Target, a bacterial 4-carboxymuconolactone decarboxylase: MDKDTYDRGLTMRRKVLGEEYVDRALKSADDFNRDFQRIVTQYCWGETWGDDTLSPRERSILNLGMIAALGKMEEFQTHVRGALRNGLTPNEIRAVLTQIAIYCGIPVGVDCFRIAKTVLGEAKAR

Starting antibody Fv: VH: QVQLVESGGGVVQPGRSLRLSCAASGFTFSYTEMHWVRQAPGKGLEWVALITAVLGEKYYSDSVKGRFTISRDNSKNTLYLQLKSLRPDDTAVYYCVGLIYSDYGDILLHWGQGTLVTVSS VL: DIQMTQSPSSLSASIGDRVTITCRASRHIYKFFNWYQHKPGRAPKLLIYEASKLHAGVPSRFSGSGSGTDFTFTISSLQPEDFATYYCQQSLSNPWAFGGGTKVDIK

Predicted structure:
Amino acid sequence: MDKDTYDRGLTMRRKVLGEEYVDRALKSADDFNRDFQRIVTQYCWGETWGDDTLSPRERSILNLGMIAALGKMEEFQTHVRGALRNGLTPNEIRAVLTQIAIYCGIPVGVDCFRIAKTVLGEAKAR
Amino acid sequence: QVQLVESGGGVVQPGRSLRLSCAASGFTFSYTEMHWVRQAPGKGLEWVALITAVLGEKYYSDSVKGRFTISRDNSKNTLYLQLKSLRPDDTAVYYCVGLIYSDYGDILLHWGQGTLVTVSS
Amino acid sequence: DIQMTQSPSSLSASIGDRVTITCRASRHIYKFFNWYQHKPGRAPKLLIYEASKLHAGVPSRFSGSGSGTDFTFTISSLQPEDFATYYCQQSLSNPWAFGGGTKVDIK
Repeated sequence: MDKDTYDRGLTMRRKVLGEEYVDRALKSADDFNRDFQRIVTQYCWGETWGDDTLSPRERSILNLGMIAALGKMEEFQTHVRGALRNGLTPNEIRAVLTQIAIYCGIPVGVDCFRIAKTVLGEAKAR
Repeated sequence: QVQLVESGGGVVQPGRSLRLSCAASGFTFSYTEMHWVRQAPGKGLEWVALITAVLGEKYYSDSVKGRFTISRDNSKNTLYLQLKSLRPDDTAVYYCVGLIYSDYGDILLHWGQGTLVTVSS
Repeated sequence: DIQMTQSPSSLSASIGDRVTITCRASRHIYKFFNWYQHKPGRAPKLLIYEASKLHAGVPSRFSGSGSGTDFTFTISSLQPEDFATYYCQQSLSNPWAFGGGTKVDIK
């Protein structure tokens, strides 16, 4: 394990996905999935998100599209929150969702709009 | 032109409360992550608190956690810091700071001129 | 929490001198790093963001370099208006952390 890459990956993961969310995921890890969580933190967040060729904002836009295309709606919701933390506005989120609906199909777009609307509604209630 | 104007500072006794305000103009306040940073006399800069833009998530330094509350009113373009249970070591100039994204995605920081809080008997 | 170690804490220099200030982060912070100039009675002024990018209106004699843990700030030819305290700051994680400052005085 590259501890340095893991540590900076953990910092990036917490920054993008939210401190409480990430801490809960890591605390719930056990012998079955601990190595997988380490791989996610070190390689996804430490090396890939840490590569400044694309900004975290740009990577959030890309991830919303890819995750939507895969139909992974729980991860999509998490990454809508991440995109907002990385500075996307509600208008920019809407533009991304429109692109998703065109290229991934209307049913995918309906799911993505519903989830994004839920996230934005929770933010307004605060 | 980006403008941040703090107000509400003053001289108060230990244990009392104050509310600081920061009036914002010249940018889309509701899309802007806002921070409070303070500087005690003769000391360096210390981060105090933040509130995220759309999600409204709040974070505090350990030195103020439980005593200070950050909030915002997007309809009034105003950031607040409620200071409770004030101590002499809370004496500082309090700055309002906005994280403003450029059209190219660069993060630009804008600081207000500060408001002085003095906590003394 | 990430600590920022800034050095030197003070320096004396003459107009026209090259001035170098360093800052080290306790953990790798990529390029989430800023330099500020602070004069008494004024708000801190952002000079350099993302470790090396000059903020609008900042003279080209100011520069920054580095990534990861080691960062350097340079004034290529010191001017009378540059006598101030300079702070580094990490912006990767909360809480933000500032260096202890470097006071630049006239020799």

The site has two main patches. VH sits against the target's helical Arg81, Leu84 and Arg85 and the turn from Gly87 to Pro90, and also reaches Glu19. VL covers the target's helical Arg8, Thr11 and Met12, plus the stretch from Gly46 to Pro56.

Antibody residues are marked VH or VL, and numbering is sequential along each chain. Every structure and effect on binding here is computed, a model's judgment of the interface rather than a measurement. Each variant is compared with its parent, the best design up to that point.

The first variant puts phenylalanine in place of VH Tyr101, in CDR-H3, and predicted binding is reduced. The tyrosine lies against the target's Gly87, whereas the variant cannot be placed reliably on the target. Only a hydroxyl is removed, and it has no clear hydrogen-bond partner, so the contacts leave the loss unexplained.

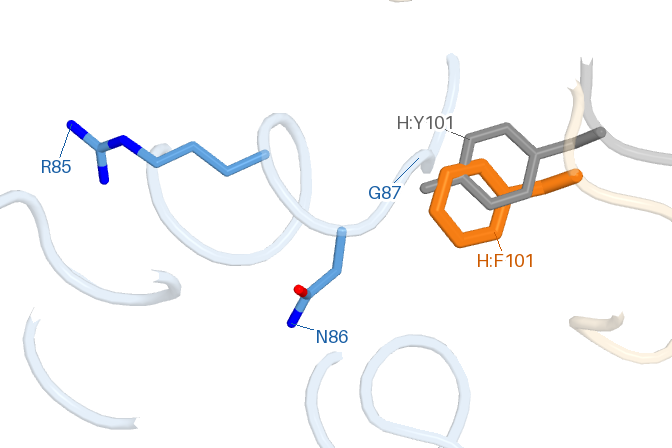
Phenylalanine in place of VH Tyr101 near the target's Arg85, Asn86 and Gly87, with the old side chain gray, the new one orange and target residues blue. Each close-up shows one of several predicted models, with close polar atoms joined by dashes; the text goes by what most predictions agree on, which may be fewer bonds.

Threonine in place of VH Leu55, in CDR-H2, is predicted to weaken binding greatly. Leucine nestles against the target's Arg81, Leu84 and Arg85, and without it the model finds no dependable arrangement. Arginine has a greasy stem beneath its charged tip, so these residues can form a hydrophobic surface. Threonine is probably too short and polar to cover it.

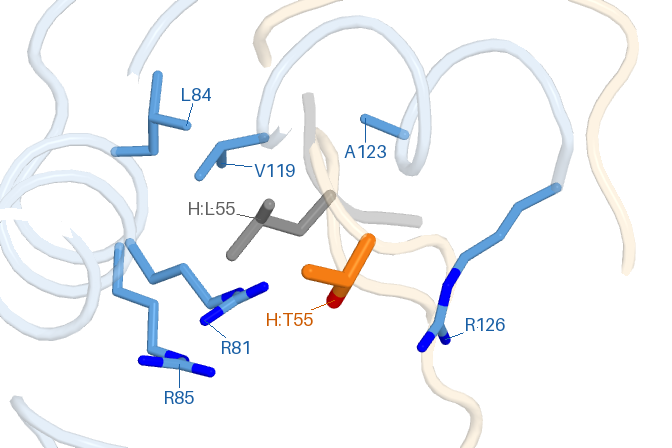
Threonine in place of VH Leu55, laid onto the parent's pose, with the target's Arg81, Leu84 and Arg85.

With aspartate in place of VL Tyr30, in CDR-L1, the variant is predicted to bind far worse. The tyrosine rests against the target's Arg8, Met12 and Gly50 and hydrogen-bonds to the Gly46 backbone. The variant's placement is uncertain. An acid might seem a good partner for that arginine, but it likely cannot replace the ring's broad surface and reach.

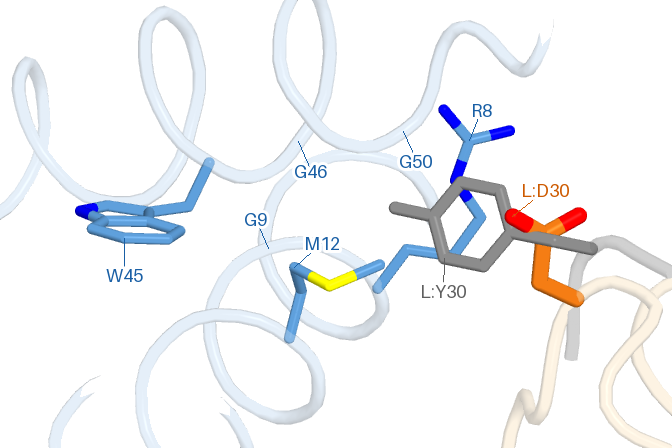
Aspartate in place of VL Tyr30, with the target's Arg8, Met12, Gly46 and Gly50.

Histidine in place of VH Leu55, together with glutamine in place of VH Tyr101, is predicted to destabilize the complex severely. The parent's contacts with the target's Arg81, Leu84, Arg85 and Gly87 give way to no trustworthy pose. Both mutations make a packing residue more polar, which may be the trouble, though their shares cannot be separated.

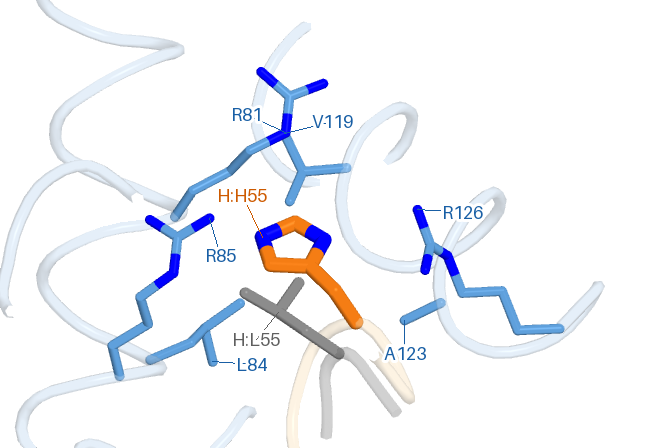
Histidine in place of VH Leu55, laid onto the parent's pose, with the target's Arg81, Leu84 and Arg85.

Alanine in place of VH Leu55 gives much weaker predicted binding. The model cannot settle on how this variant docks. Alanine is nonpolar, but its methyl group could hardly span the target's Arg81, Leu84 and Arg85 as leucine does. Taken with threonine, this suggests that the position needs hydrophobic bulk.

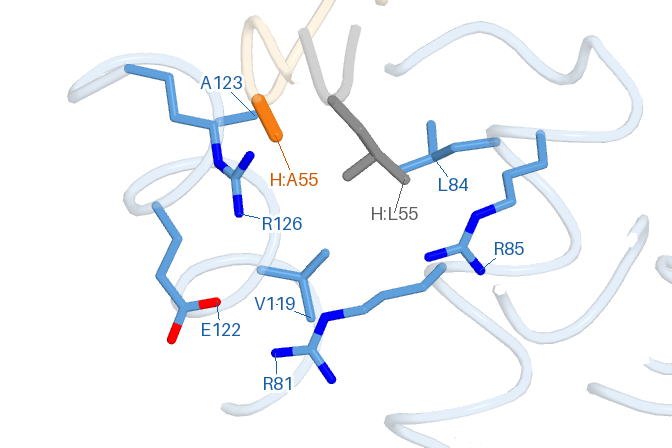
Alanine in place of VH Leu55, laid onto the parent's pose, with the target's Arg81, Leu84 and Arg85.

The next variant has arginine in place of VH Gly56 and glutamate in place of VL Tyr30, and predicted binding is sharply reduced. Its position on the target is unresolved. The glycine only grazes the target's Arg126, so an arginine there could bring crowding and repulsion. Glutamate, like aspartate, gives up the ring that lies against the target's Arg8, Met12 and Gly50. Either mutation could be responsible.

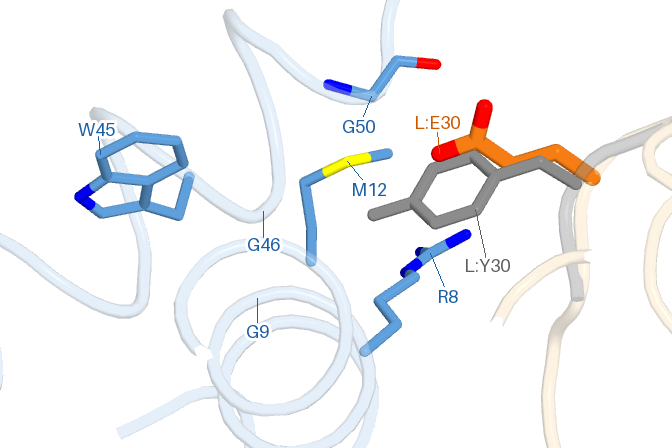
Glutamate in place of VL Tyr30, laid onto the parent's pose, with the target's Arg8, Met12, Gly46 and Gly50.

Aspartate in place of VL His28, in CDR-L1, is predicted to bind far worse. Histidine both leans on the target's Arg8 and hydrogen-bonds to it, while the aspartate variant has no convincing bound structure. Perhaps the ring's flat face matters more than a complementary charge, and the target's nearby Asp4 may also disfavor an acid.

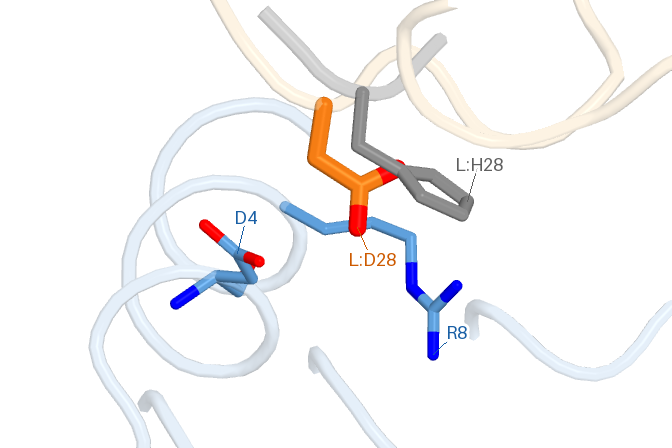
Aspartate in place of VL His28, with the target's Asp4 and Arg8.

Arginine in place of VH Ile100, in CDR-H3, is predicted to strengthen binding greatly, and this variant becomes the parent. Neither side chain keeps a steady contact with the target, so no direct interaction explains the gain. The effect may come through the shape of the loop, whose VH Tyr101 now touches the target's Arg57 as well as Gly87.

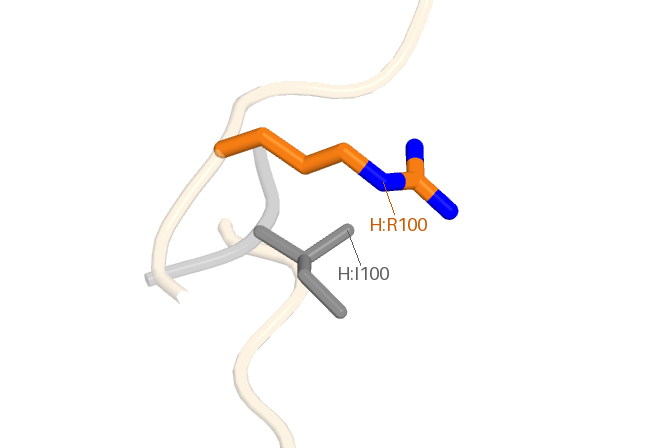
Arginine in place of VH Ile100, with no target residue close enough to be drawn.

On this parent, phenylalanine in place of VH Tyr101 leaves predicted binding essentially unchanged, and the tyrosine is kept. Phenylalanine still meets the target's Gly87 but loses touch with Arg57. The hydroxyl thus seems dispensable here, although removing it was unfavorable in the starting design. A mutation's predicted effect can depend on its background.

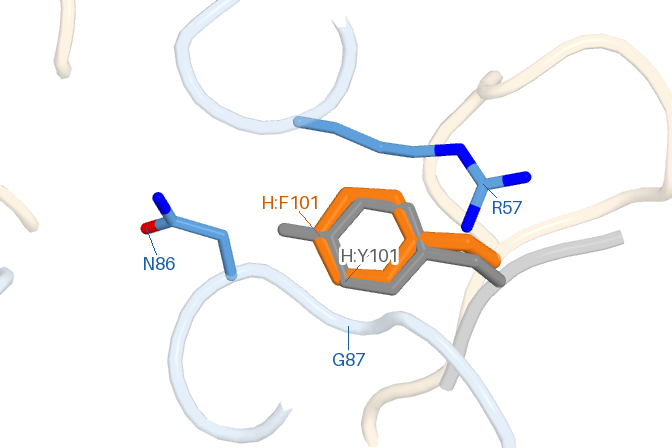
Phenylalanine in place of VH Tyr101, with the target's Arg57, Asn86 and Gly87.

Predicted binding is weaker with arginine in place of VH Tyr31, in CDR-H1. Tyrosine covers the target's Thr89 and Pro90, while arginine keeps only Thr89. A new hydrogen bond from the VH Leu55 backbone to the target's Arg126 does not make up the difference. Aromatic rings stack well on proline, and a flexible, charged chain is probably a poor substitute.

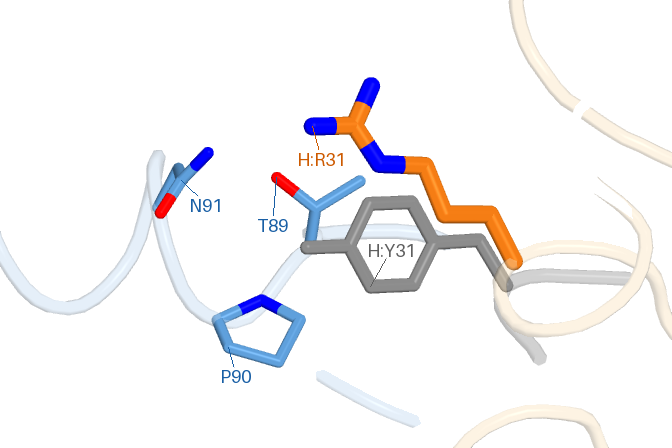
Arginine in place of VH Tyr31, with the target's Thr89, Pro90 and Asn91.

Lysine in place of VH Ile107, in CDR-H3, with arginine in place of VL Pro95, in CDR-L3, is predicted to stabilize the complex substantially. Both carry forward into the new parent. VH position 107 has no lasting target contact before or after. VL Pro95 has none either, but the arginine forms a salt bridge with the target's Glu19, despite lying near the like-charged Arg14.

New hydrogen bonds also link the VL Ser91 backbone to the target's Lys15 and VL Asn94 to Glu19. Meanwhile, VH Val54 leaves the target's Pro90, and VL His28 loses its hydrogen bond to Arg8. The polar network around CDR-L3 is a plausible source of the gain, but neither mutation is tested alone.

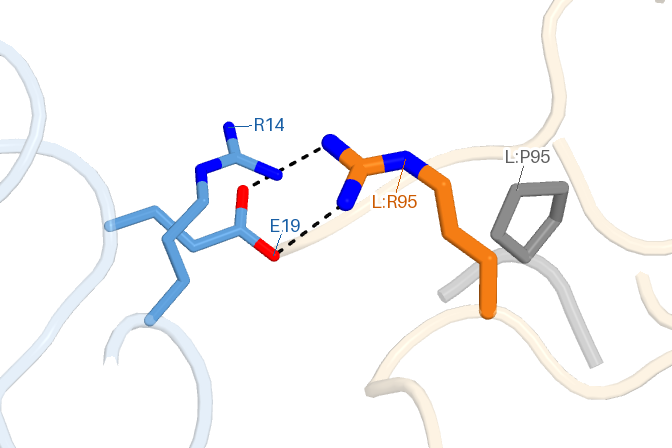
Arginine in place of VL Pro95, with the target's Arg14 and Glu19.

Glutamine in place of VH Tyr31, combined with serine in place of VH Glu57 in CDR-H2, is predicted to weaken binding. Glutamine still touches the target's Thr89 and Pro90, though without a ring. Serine only brushes the target's Arg85, where glutamate makes a salt bridge. That lost charge pair is the clearest change, but both mutations may contribute.

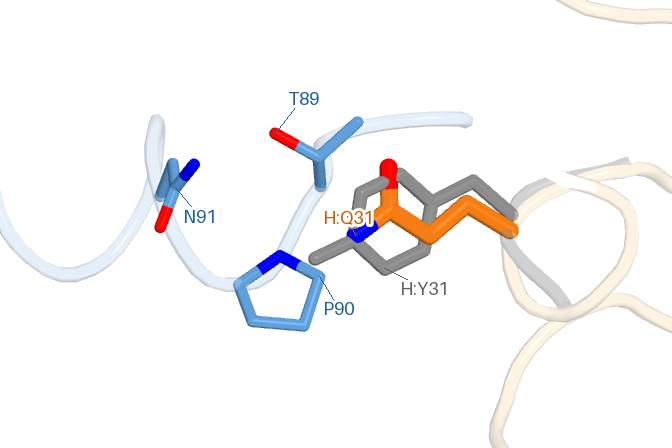
Glutamine in place of VH Tyr31, with the target's Thr89, Pro90 and Asn91.

A variant with alanine in place of VH Tyr31 and valine in place of VH Leu55 is predicted to bind worse. Alanine keeps the target's Thr89 but loses Pro90, and valine keeps Leu84 but loses Arg81 and Arg85. Elsewhere, VH Tyr59 gains a hydrogen bond to the target's Glu19 backbone, and VH Asp103 comes near the target's like-charged Glu92. Thinner packing at both positions probably explains the decline.

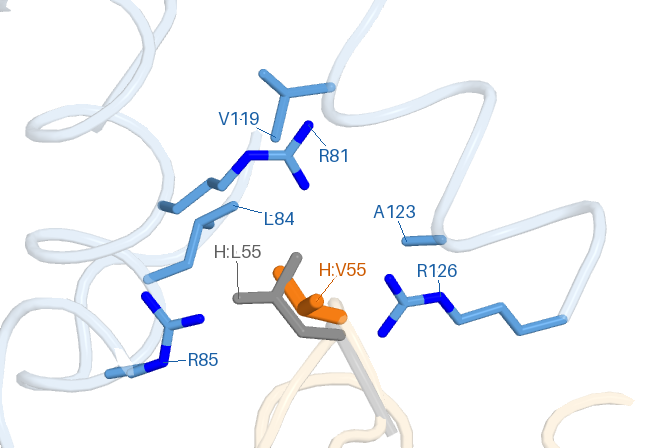
Valine in place of VH Leu55, with the target's Arg81, Leu84 and Arg85.

With leucine in place of both VL Ser91 and VL Arg95, predicted binding is reduced. At position 91, the backbone hydrogen bond to the target's Lys15 fades to a glancing contact. At position 95, the salt bridge to the target's Glu19 disappears, as does the close approach to Arg14. This charged patch seems to prefer polar partners, though the two mutations cannot be judged separately.

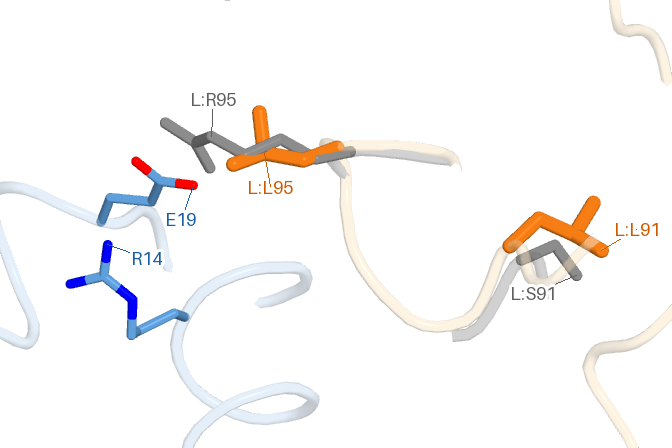
Leucine in place of VL Ser91 and VL Arg95, with the target's Arg14 and Glu19.

The best design overall has arginine in place of VH Ile100, lysine in place of VH Ile107 and arginine in place of VL Pro95. It is predicted to bind far better than the start, with a confidently modelled interface.

Final Fv: VH: QVQLVESGGGVVQPGRSLRLSCAASGFTFSYTEMHWVRQAPGKGLEWVALITAVLGEKYYSDSVKGRFTISRDNSKNTLYLQLKSLRPDDTAVYYCVGLRYSDYGDKLLHWGQGTLVTVSS VL: DIQMTQSPSSLSASIGDRVTITCRASRHIYKFFNWYQHKPGRAPKLLIYEASKLHAGVPSRFSGSGSGTDFTFTISSLQPEDFATYYCQQSLSNRWAFGGGTKVDIK

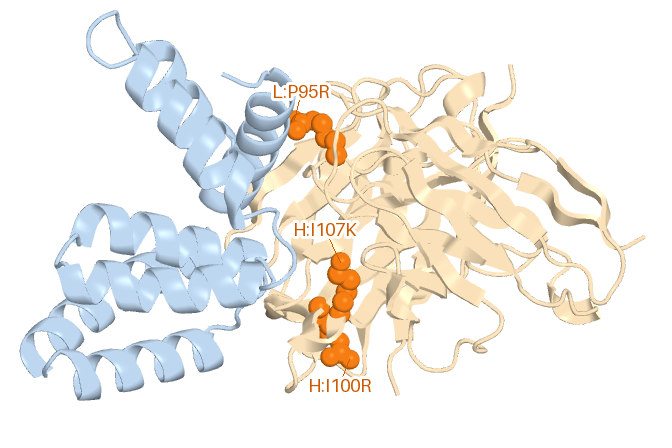
The whole final complex, with the target pale blue, the antibody pale orange and side chains that differ from the start as orange spheres.

For this target, the predictions favor a full-sized hydrophobic residue like leucine at VH 55, against the target's Arg81, Leu84 and Arg85. They also favor rings: tyrosine at VH 31 over the target's Pro90, an aromatic at VH 101 by Gly87, and VL His28 and Tyr30 around Arg8. Arginine at VH 100 is favored for reasons the contacts do not reveal.

With less certainty, since the evidence comes from paired mutations, they favor glutamate at VH 57 facing the target's Arg85, lysine at VH 107, and VL Ser91 and Arg95 in a polar CDR-L3 facing the target's Lys15 and Glu19. They argue against shrinking VH Leu55, making CDR-L3 greasy, or trading the CDR-L1 rings for acids just because a target arginine is nearby.